The surface this binder covers is mostly helical, with a strand and several loops at its edges. It is strongly acidic: glutamates and aspartates surround a few greasy side chains, while a pair of lysines sits toward one side. It belongs to a DsrE/DsrF-like family protein, and the sequence shown may be only one of its domains. The binder is an antibody Fv, a heavy and a light variable domain that reach the target through their CDR loops. Every structure here is a computer prediction, and every outcome was scored from those models, not measured at the bench.

Target, DsrE/DsrF-like family protein: MMGKLFVVATYGADDPNRATLAFLAAKAAKENGDDVELFLMNDAVLLAREGVAKNIQGVGLAPFPELLEILQILEVPILICKPCAEARGMTEEDLVEGAEMSGMYDLAEKAVESSVLSI

Starting antibody Fv, numbered sequentially along each chain: VH: QVQLQQSRAELARPGASVKMSCKASGYSRNLKFVQWVKQRPGQALEWIGYIGPKYGITKNNQKFKDKATLTADKSSSTAYMQLSSLTSDDSAVYYCARTKREEEYWGQGTTLTVSS VL: DIVLTQSPAILSVTPGDSVSLSCRASQSVRKMLHWYQQRSHESPRLLITYASRLASGIPSRFSGNGSGTDFTLNINSVETEDFGMYFCQQLMDLPLTFGGGTKLEIK

Computed backbone of the complex, before any changes:
């Protein structure tokens, strides 16, 4: 039976371990054969900014750039909070491949339809 | 819907290079990774690599590191694969593809024939 | 590289038979396995994703199961359009390797 996991991440460089764990959870769900989507908000939106991933390293965890690459290859949707991104000076041109702007209505709709893991 | 149109068949001599294209029609603003696959007649599929067309992010099978170069043109939503230093072993059909459950598309294939 | 071994290499059947095709991985790929059909002179066609999820537009006579290293594609009551090659592909680790294929042919 296929499940659907919706991972909501709120930490970026301010907590590299939590940022990495959110992406690890998404990868694990894909490896189990479930549908998964990531939604980044608050400081986590910066994880989807081109050039940022290489600077993220948690303690005792896999390198974040490798996780991002795997999720991009597997085409896991990476949705980001548009107001959060704009407040941090981001535009769509700044986004890594596979990421797109989204908003709170989309978050709410997807969360209602999914098992939610907030990190 | 999105379709992948590949360039026409190629005939080349050993030692030459060829460049194939894979153009997405109906391409959406959401970025689409494409994979490249080789198939010699009567043989299995062989994964060459993938490319993300927005920034040209690539990952090649190490087997093809010095053989295949993947590039993309952001403005035309076209992925390219260049094969260099051709030998008869490079004679094959080459596919570009997306293989997501709801968005599966394969190009029609480009046949490369390398002969002296 | 993760090696996928498909068996049998050739399977000869009469339309109406039910068959199972095997794909075995050299190490665990969990559920990260796709199945493709390729009819003669055509591009491959996605049948099954993530071991057991039927792709859009694929008849329900196709099903898949397995996890880890042992995977099976089932075709219940083979139809004449089902003859051709079948490939598995793992998506666990780069390079995204394919199996050698099983040819399904008419007896």
């Amino acid at each position: 039976m296929m499940g659907k996991l919706f991972v909501v991440a709120t930490y970026g460089a301010d907590d590299p371990n939590r940022a990495t764990l959110a992406f690890l959870a998404a990868k694990a769900a894909k490896e189990n054969g479930d549908d998964v989507e990531l939604f980044l908000m608050n400081d986590a939106v910066l994880l989807a900014r081109e050039g940022v991933a290489k600077n993220i390293q948690g303690v005792g965890l896999a390198p974040f750039p490798e996780l991002l690459e795997i999720l991009q290859i597997l085409e896991v949707p990476i949705l980001i909070c548009k107001p959060c991104a704009e407040a941090r000076g981001m535009t769509e041109e700044d986004l890594v491949e596979g990421a797109e702007m989204s908003g709170m209505y989309d978050l709410a709709e997807k969360a209602v339809e999914s098992s939610v893991l907030s990190i | 819907q999105v379709q992948l149109q590949q360039s026409r068949a190629e005939l080349a001599r050993p030692g030459a290079s060829v460049k194939m294209s894979c153009k997405a029609s109906g391409y959406s603003r959401n970025l689409k990774f494409v994979q490249w696959v080789k198939q010699r007649p009567g043989q299995a599929l062989e994964w060459i690599g993938y490319i993300g067309p927005k920034y040209g992010i690539t990952k090649n099978n190490q087997k093809f590191k010095d053989k295949a170069t993947l590039t993309a043109d952001k403005s035309s939503s076209t992925a390219y694969m260049q094969l260099s230093s051709l030998t008869s072993d490079d004679s094959a059909v080459y596919y570009c593809a997306r293989t997501k459950r709801e968005e599966e598309y394969w190009g029609q294939g480009t046949t490369l024939t390398v002969s002296s | 590289d993760i090696v996928l071994t498909q068996s049998p290499a050739i399977l000869s059947v009469t339309p109406g038979d039910s068959v199972s095709l095997s794909c075995r991985a050299s190490q665990s790929v969990r559920k990260m396995l796709h199945w493709y059909q390729q009819r003669s002179h055509e591009s491959p066609r996605l049948l099954i994703t993530y071991a057991s999820r039927l792709a859009s537009g694929i008849p329900s006579r196709f099903s898949g199961n397995g996890s880890g290293t042992d995977f099976t594609l089932n075709i219940n009551s083979v139809e004449t359009e089902d003859f051709g090659m079948y490939f598995c592909q793992q998506l666990m680790d780069l390079p995204l390797t394919f199996g050698g294929g099983t040819k399904l042919e008419i007896k």

In the starting model, the heavy chain covered the target's helix from E69 to E75 and the stretch from E93 to E97. Heavy Y50 bonded to E69 and rested on I73, heavy K54 and Y55 held the E93–E97 stretch, and heavy R98 paired with E75. The light chain sat over K30 to D35, with light M92 and L94 reaching toward E31 and I73. Each round mutated the current lead, and a variant replaced it only if it was predicted to be better.

The first round combined heavy Y55L and I57E in CDR-H2 with light R53Y in CDR-L2 and L96R in CDR-L3. Predicted affinity was lower, and the lead stayed. The model gave no reliable placement for the new side chains, so only the old contacts can be read. Heavy Y55 had used its side chain to bond to the backbone of E93 and L95, which leucine cannot do, and that may be part of the cost. The four mutations were not separated.

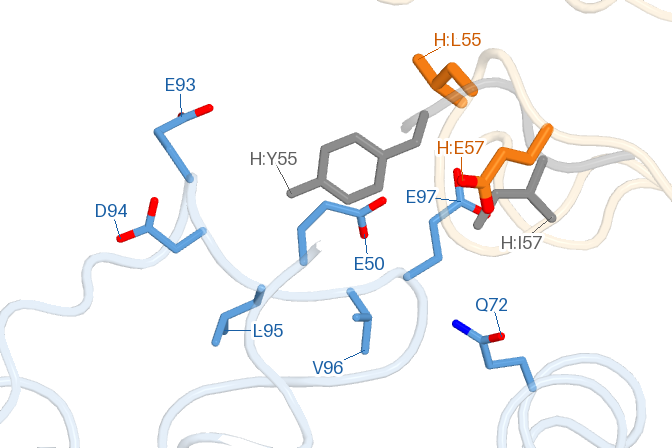
Heavy Y55L and I57E near target E50, Q72, E93, L95 and E97, with the old side chain gray, the new one orange and target residues blue, laid onto the earlier design's pose. Here and below, any dashes link polar atoms that lie close in one sampled model; the text counts only contacts that most of the models share.

Next came heavy G52K and K54V, both in CDR-H2. Computed binding went down sharply, so the lead was unchanged. Heavy G52 had only grazed E97, but K54 lay against E97 and reached the backbone of E92 with its side chain. Valine has neither the charge nor the hydrogen-bonding group for that role, a likely contributor to the loss. The new pose was too uncertain to show what K52 did.

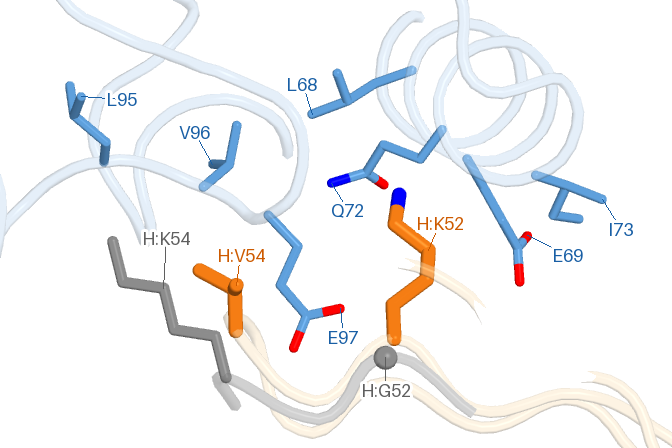
Heavy K54V and G52K beside target E69, Q72, I73, L95 and E97, laid onto the earlier design's pose.

Another round joined heavy N30H in CDR-H1 to light K31R in CDR-L1, R53E in CDR-L2 and M92S in CDR-L3. The set was computed to be very unfavorable and was dropped. Heavy N30 had no steady contact to lose. Light K31 bonded to E31 backbone to backbone, M92 rested on E31, and R53 formed a salt bridge with D35. Glutamate at 53 would put a negative charge where a positive one had faced D35, a plausible source of trouble, though the modelled pose was not dependable.

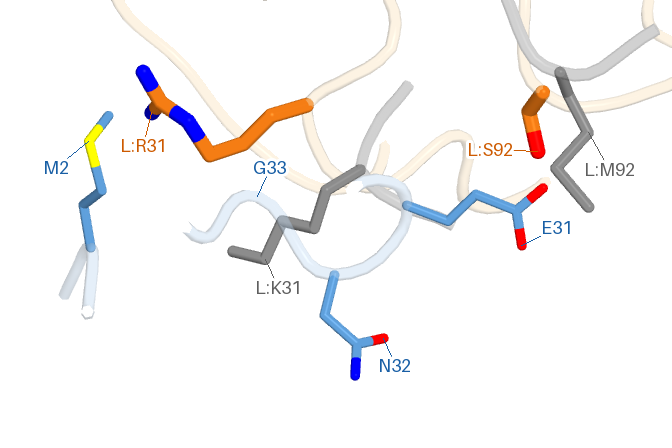
Light K31R and M92S near target M2, E31, N32 and G33.

The following variant carried heavy K32A and F33V in CDR-H1, heavy P53I in CDR-H2 and light R30D in CDR-L1. By the score it was far inferior to the current lead, which was kept. Heavy K32 had lightly touched E75, F33 had covered Q72 and E97, P53 had brushed E97, and light R30 had bonded to N32 while lying on E31. Alanine removes a positive charge near E75, which may have hurt. With no trustworthy new contacts, the blame cannot be divided.

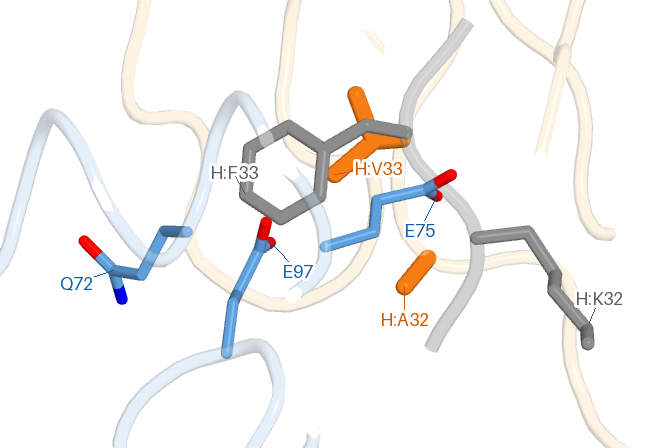
Heavy F33V and K32A near target Q72, E75 and E97, laid onto the earlier design's pose.

Heavy P53K and light R30Y were then tried together, and the result was a large predicted loss. The lead carried on. Lysine at heavy 53 would bring positive charge toward E97, and tyrosine at light 30 would bring an aromatic ring toward E31 and N32. Neither idea sounds hopeless, and the uncertain pose does not reveal which one failed, or why.

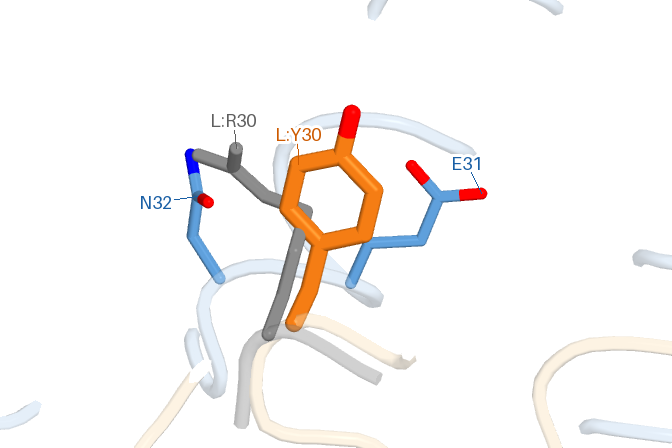
Light R30Y near target E31 and N32.

Two light-chain mutations, R30L and R53Y, made up the next round. Predicted affinity was much lower, and again the lead held. Both replaced an arginine with an uncharged residue: R30 had touched E31 and N32, while R53 had packed on M2 and paired with D35. Those contacts were at risk, but the model did not settle the new side chains well enough to say what caused the drop.

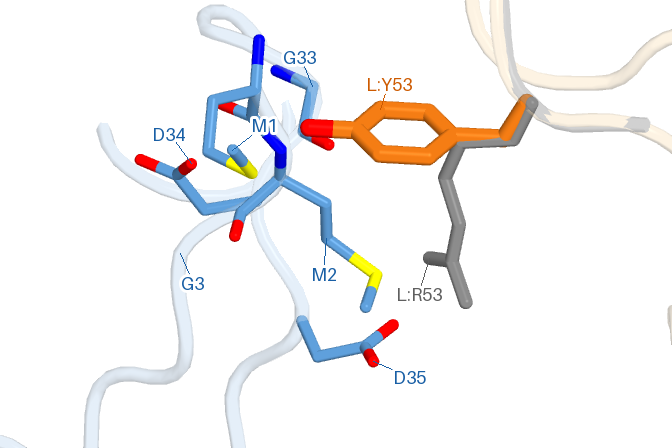
Light R53Y near target M2, G33, D34 and D35, laid onto the earlier design's pose.

Heavy Y55K and I57Q returned to CDR-H2. This pair brought a large predicted gain and became the current lead. Lysine 55 formed a salt bridge with E50, kept a side-chain bond to the backbone of E93, and bonded to E97 through its own backbone. Glutamine 57 bonded to Q72, where isoleucine had made only slight contact. Positive charge among these acids probably helped, although the two mutations share the credit. Nearby, heavy K32 now packed on E75, and heavy K59 and light L94 on E69.

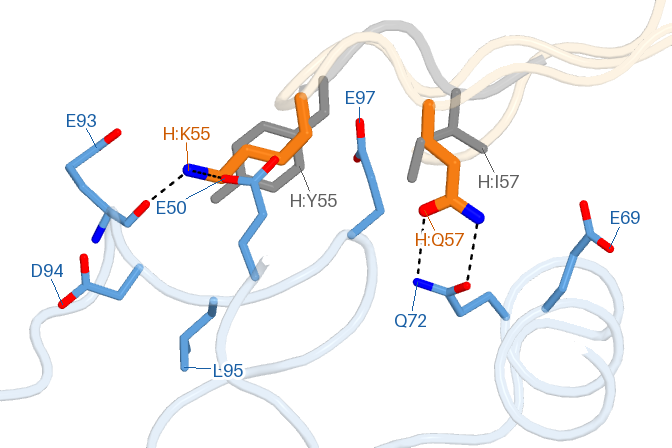
Heavy Y55K and I57Q with target E50, Q72, E93, L95 and E97.

On that new lead, heavy Y50R and G56S were combined with light Y50E and L91P. The outcome was far worse by the score, and the lead stayed. On paper there were gains: heavy R50 made a salt bridge with E69, light E50 made one with K30, and S56 bonded to E97 through its backbone. But heavy Y50 no longer packed on I73, light Y50 no longer covered G33, P91 held L74 more weakly, and Q57 lost Q72. The new charge pairs perhaps did not repay the lost aromatic packing.

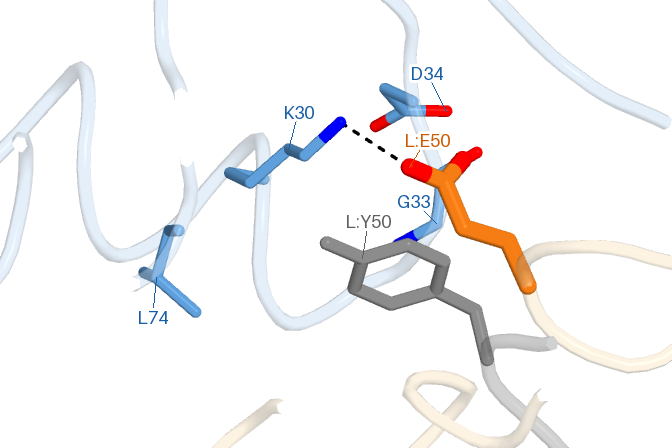
Light Y50E near target K30, G33, D34 and L74.

Light Y50G and L91F followed, in CDR-L2 and CDR-L3. Computed binding fell steeply, so neither was carried forward. Glycine 50 made no steady contact, leaving K30 and G33 without the tyrosine's cover. Phenylalanine 91 still packed on L74, as leucine had. The missing side chain at 50 is the more visible loss, but F91 was never tested alone. Heavy K54 also lost its bond to the backbone of E92.

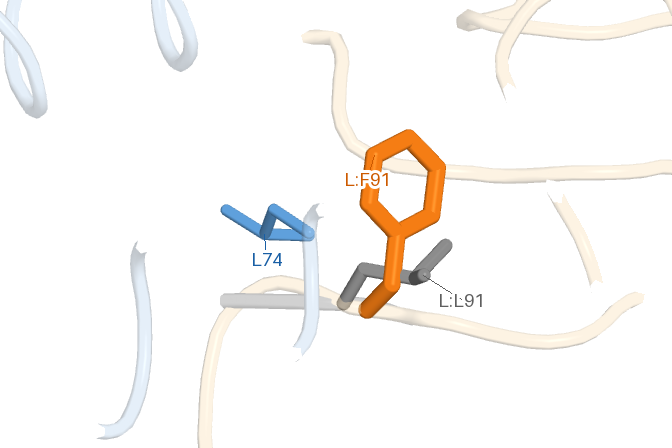
Light L91F against target L74.

Heavy G56D and light R30W were the next pair. They were computed to be strongly unfavorable, and the lead did not change. Heavy G56 sat at the edge of E97, so aspartate there may have set like charges against each other. Light W30 swapped a charged side chain for a bulky aromatic one beside E31 and N32. The pose was not firm enough to assign the loss to either.

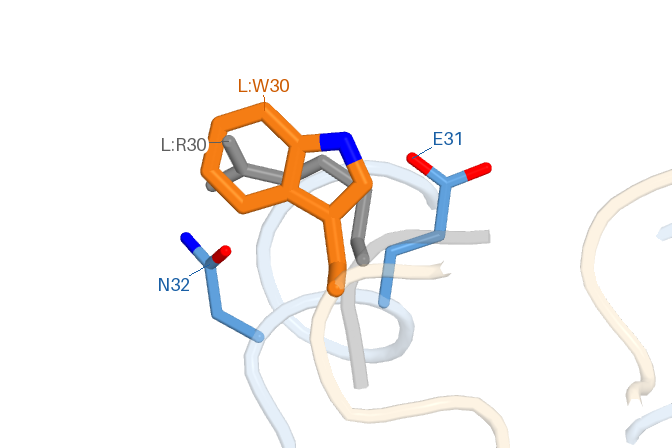
Light R30W near target E31 and N32.

One round spread four mutations over three loops: heavy T99A and R101K in CDR-H3, light R53H in CDR-L2 and M92E in CDR-L3. Predicted affinity was higher, and the variant became the current lead. Light H53 bonded to the backbone of N32 and packed on N32 and G33, replacing an arginine that had paired with D35 but crowded K30. Light E92 formed a salt bridge with K27, an opposite-charge match that may have helped despite nearby E31. Heavy K101 gave up a salt bridge with E37, and A99 touched I73 and L74 only lightly. The gain belongs to the set.

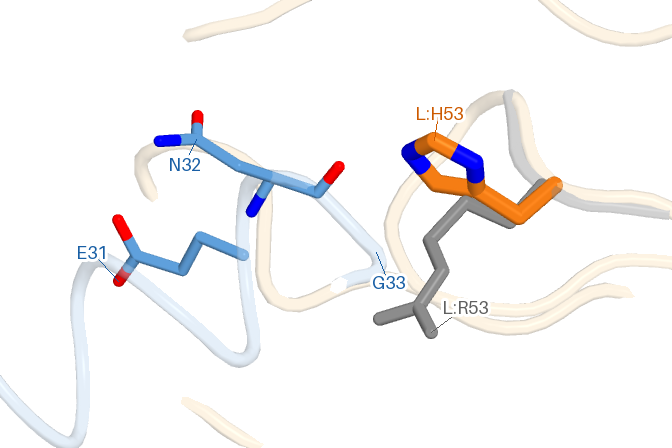
Light R53H near target E31, N32 and G33, with the old binder laid onto the new pose.

Heavy Y50M, G52K, P53R and G56W then changed much of CDR-H2 at once. The result was a large predicted loss, and the lead was retained. Of the four original residues, only Y50 had a substantial hold, bonding to E69 and packing on I73. Methionine is greasy but has neither the aromatic ring nor the hydroxyl, which could account for part of the drop. The other three had merely skimmed E97, and no clear new contacts emerged.

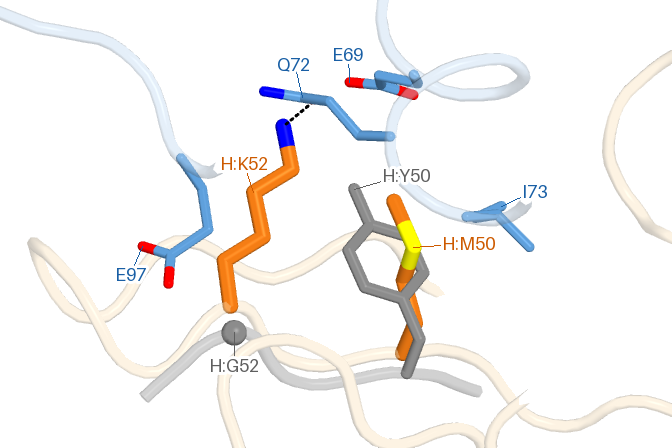
Heavy Y50M and G52K near target E69, Q72, I73 and E97.

A further set placed heavy L31E in CDR-H1, heavy Y50R and G52R in CDR-H2, and light Y50F in CDR-L2. It was far inferior by the score and was set aside. Heavy R50 still packed on I73 but paired with E97 instead of bonding to E69, and R52 also lay on E97. Meanwhile K54 lost its hold on E97, and K55 no longer packed on E50. The added arginines may have competed with lysines already serving these acids. Light F50 kept K30 and E31 and added L74, so its contacts offer no explanation.

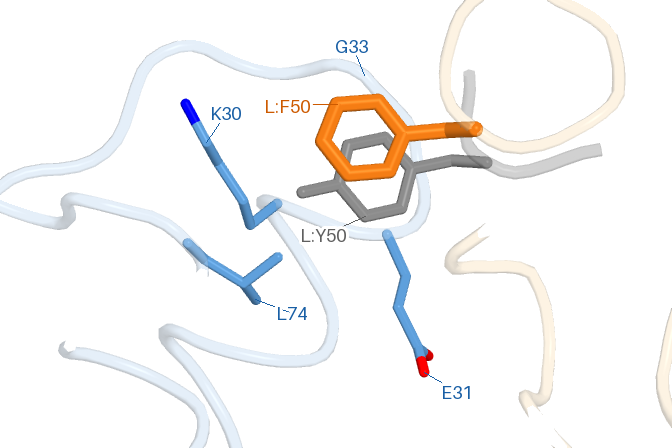
Light Y50F near target K30, E31, G33 and L74.

Heavy E102Q in CDR-H3 and light D93S in CDR-L3 were paired next. Computed binding went up, and this variant took over as the current lead. Light D93 had sat close to E66, negative beside negative; serine bonded to E66 instead, and relief of that repulsion is a reasonable explanation. Heavy Q102 kept its packing on M2. Light K31 and L94 gained backbone bonds to E31 and E66, and heavy A99 now packed on L74. The two mutations were not tested apart.

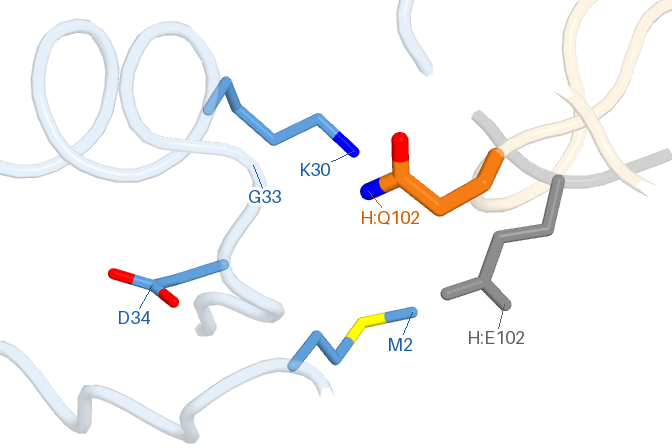
Heavy E102Q near target M2, K30, G33 and D34.

Heavy F33V and light R30D were tried together on this lead. The predicted change was negligible, so the lead stayed in place. Valine kept I73 but lost Q72 and E97. Aspartate 30 exchanged a salt bridge with E31 for one with K27. Heavy K54 left E97, pairing with E92 and bonding to the backbone of the target's A99. Gains and losses may simply have balanced. Both mutations had also appeared in a much worse set on the starting design, which suggests that their companions or the older background mattered there.

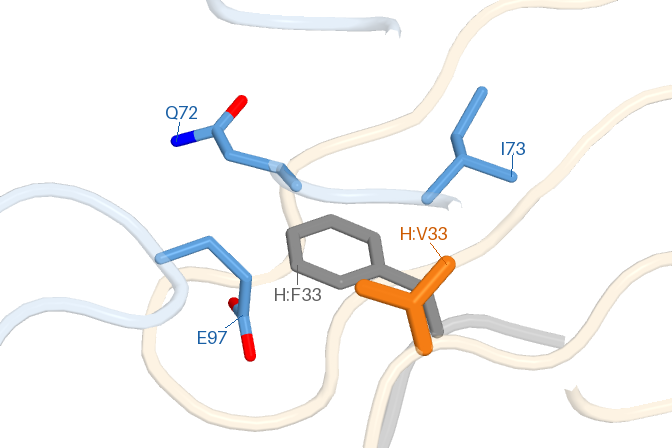
Heavy F33V near target Q72, I73 and E97.

The best design overall was the one that gained heavy E102Q and light D93S. It also carries heavy Y55K, I57Q, T99A and R101K, and light R53H and M92E. Its modelled interface is confident, and its predicted affinity is far higher than the starting design's.

Final antibody Fv: VH: QVQLQQSRAELARPGASVKMSCKASGYSRNLKFVQWVKQRPGQALEWIGYIGPKKGQTKNNQKFKDKATLTADKSSSTAYMQLSSLTSDDSAVYYCARAKKQEEYWGQGTTLTVSS VL: DIVLTQSPAILSVTPGDSVSLSCRASQSVRKMLHWYQQRSHESPRLLITYASHLASGIPSRFSGNGSGTDFTLNINSVETEDFGMYFCQQLESLPLTFGGGTKLEIK

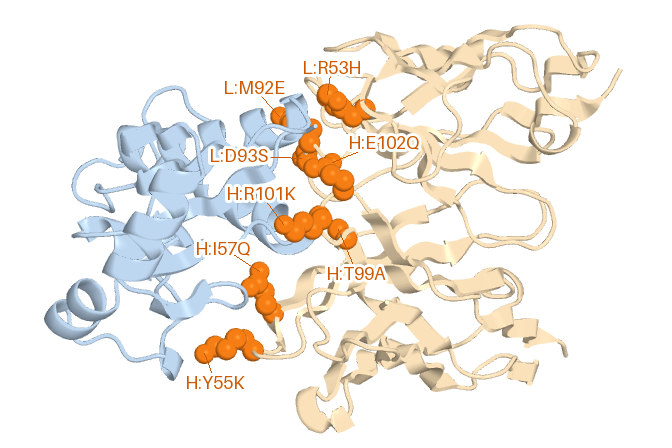
The whole final complex, with the target pale blue, the binder pale orange, and side chains that differ from the start shown as orange spheres.

What the predictions favor is a binder that answers this target's charges without giving up its aromatic contacts. On the heavy chain, positions 54 and 55 carry the E93–E97 side, and lysine suits both: at 55 it also reaches E50, while valine at 54 and leucine at 55 appeared only in losing sets. A polar glutamine at 57 suits Q72. Heavy R98 pairs with E75, K59 with E69 and K101 with D35, so positive side chains look worth keeping there.

Tyrosine at heavy 50 deserves caution. Arginine and methionine both came with large predicted losses, even when arginine found a salt bridge. Light Y50 looks similar, since glutamate, glycine and phenylalanine all failed in company, though phenylalanine's contacts looked sound. Heavy 33 seems more forgiving, at least in the final background.

On the light chain, the favored pattern is histidine at 53 for the N32–G33 backbone, glutamate at 92 for K27, and a small polar serine at 93 for E66. Position 30 depends on its surroundings: aspartate was tolerated late, while leucine, tyrosine and tryptophan appeared only in poor sets.

The main thing to avoid is negative charge facing the target's acids, unless a lysine such as K27 is there to pair with it. Extra bulk or charge at heavy 52, 53 and 56 also never appeared in an improved design, but those mutations always had companions, so that remains a warning and not a rule.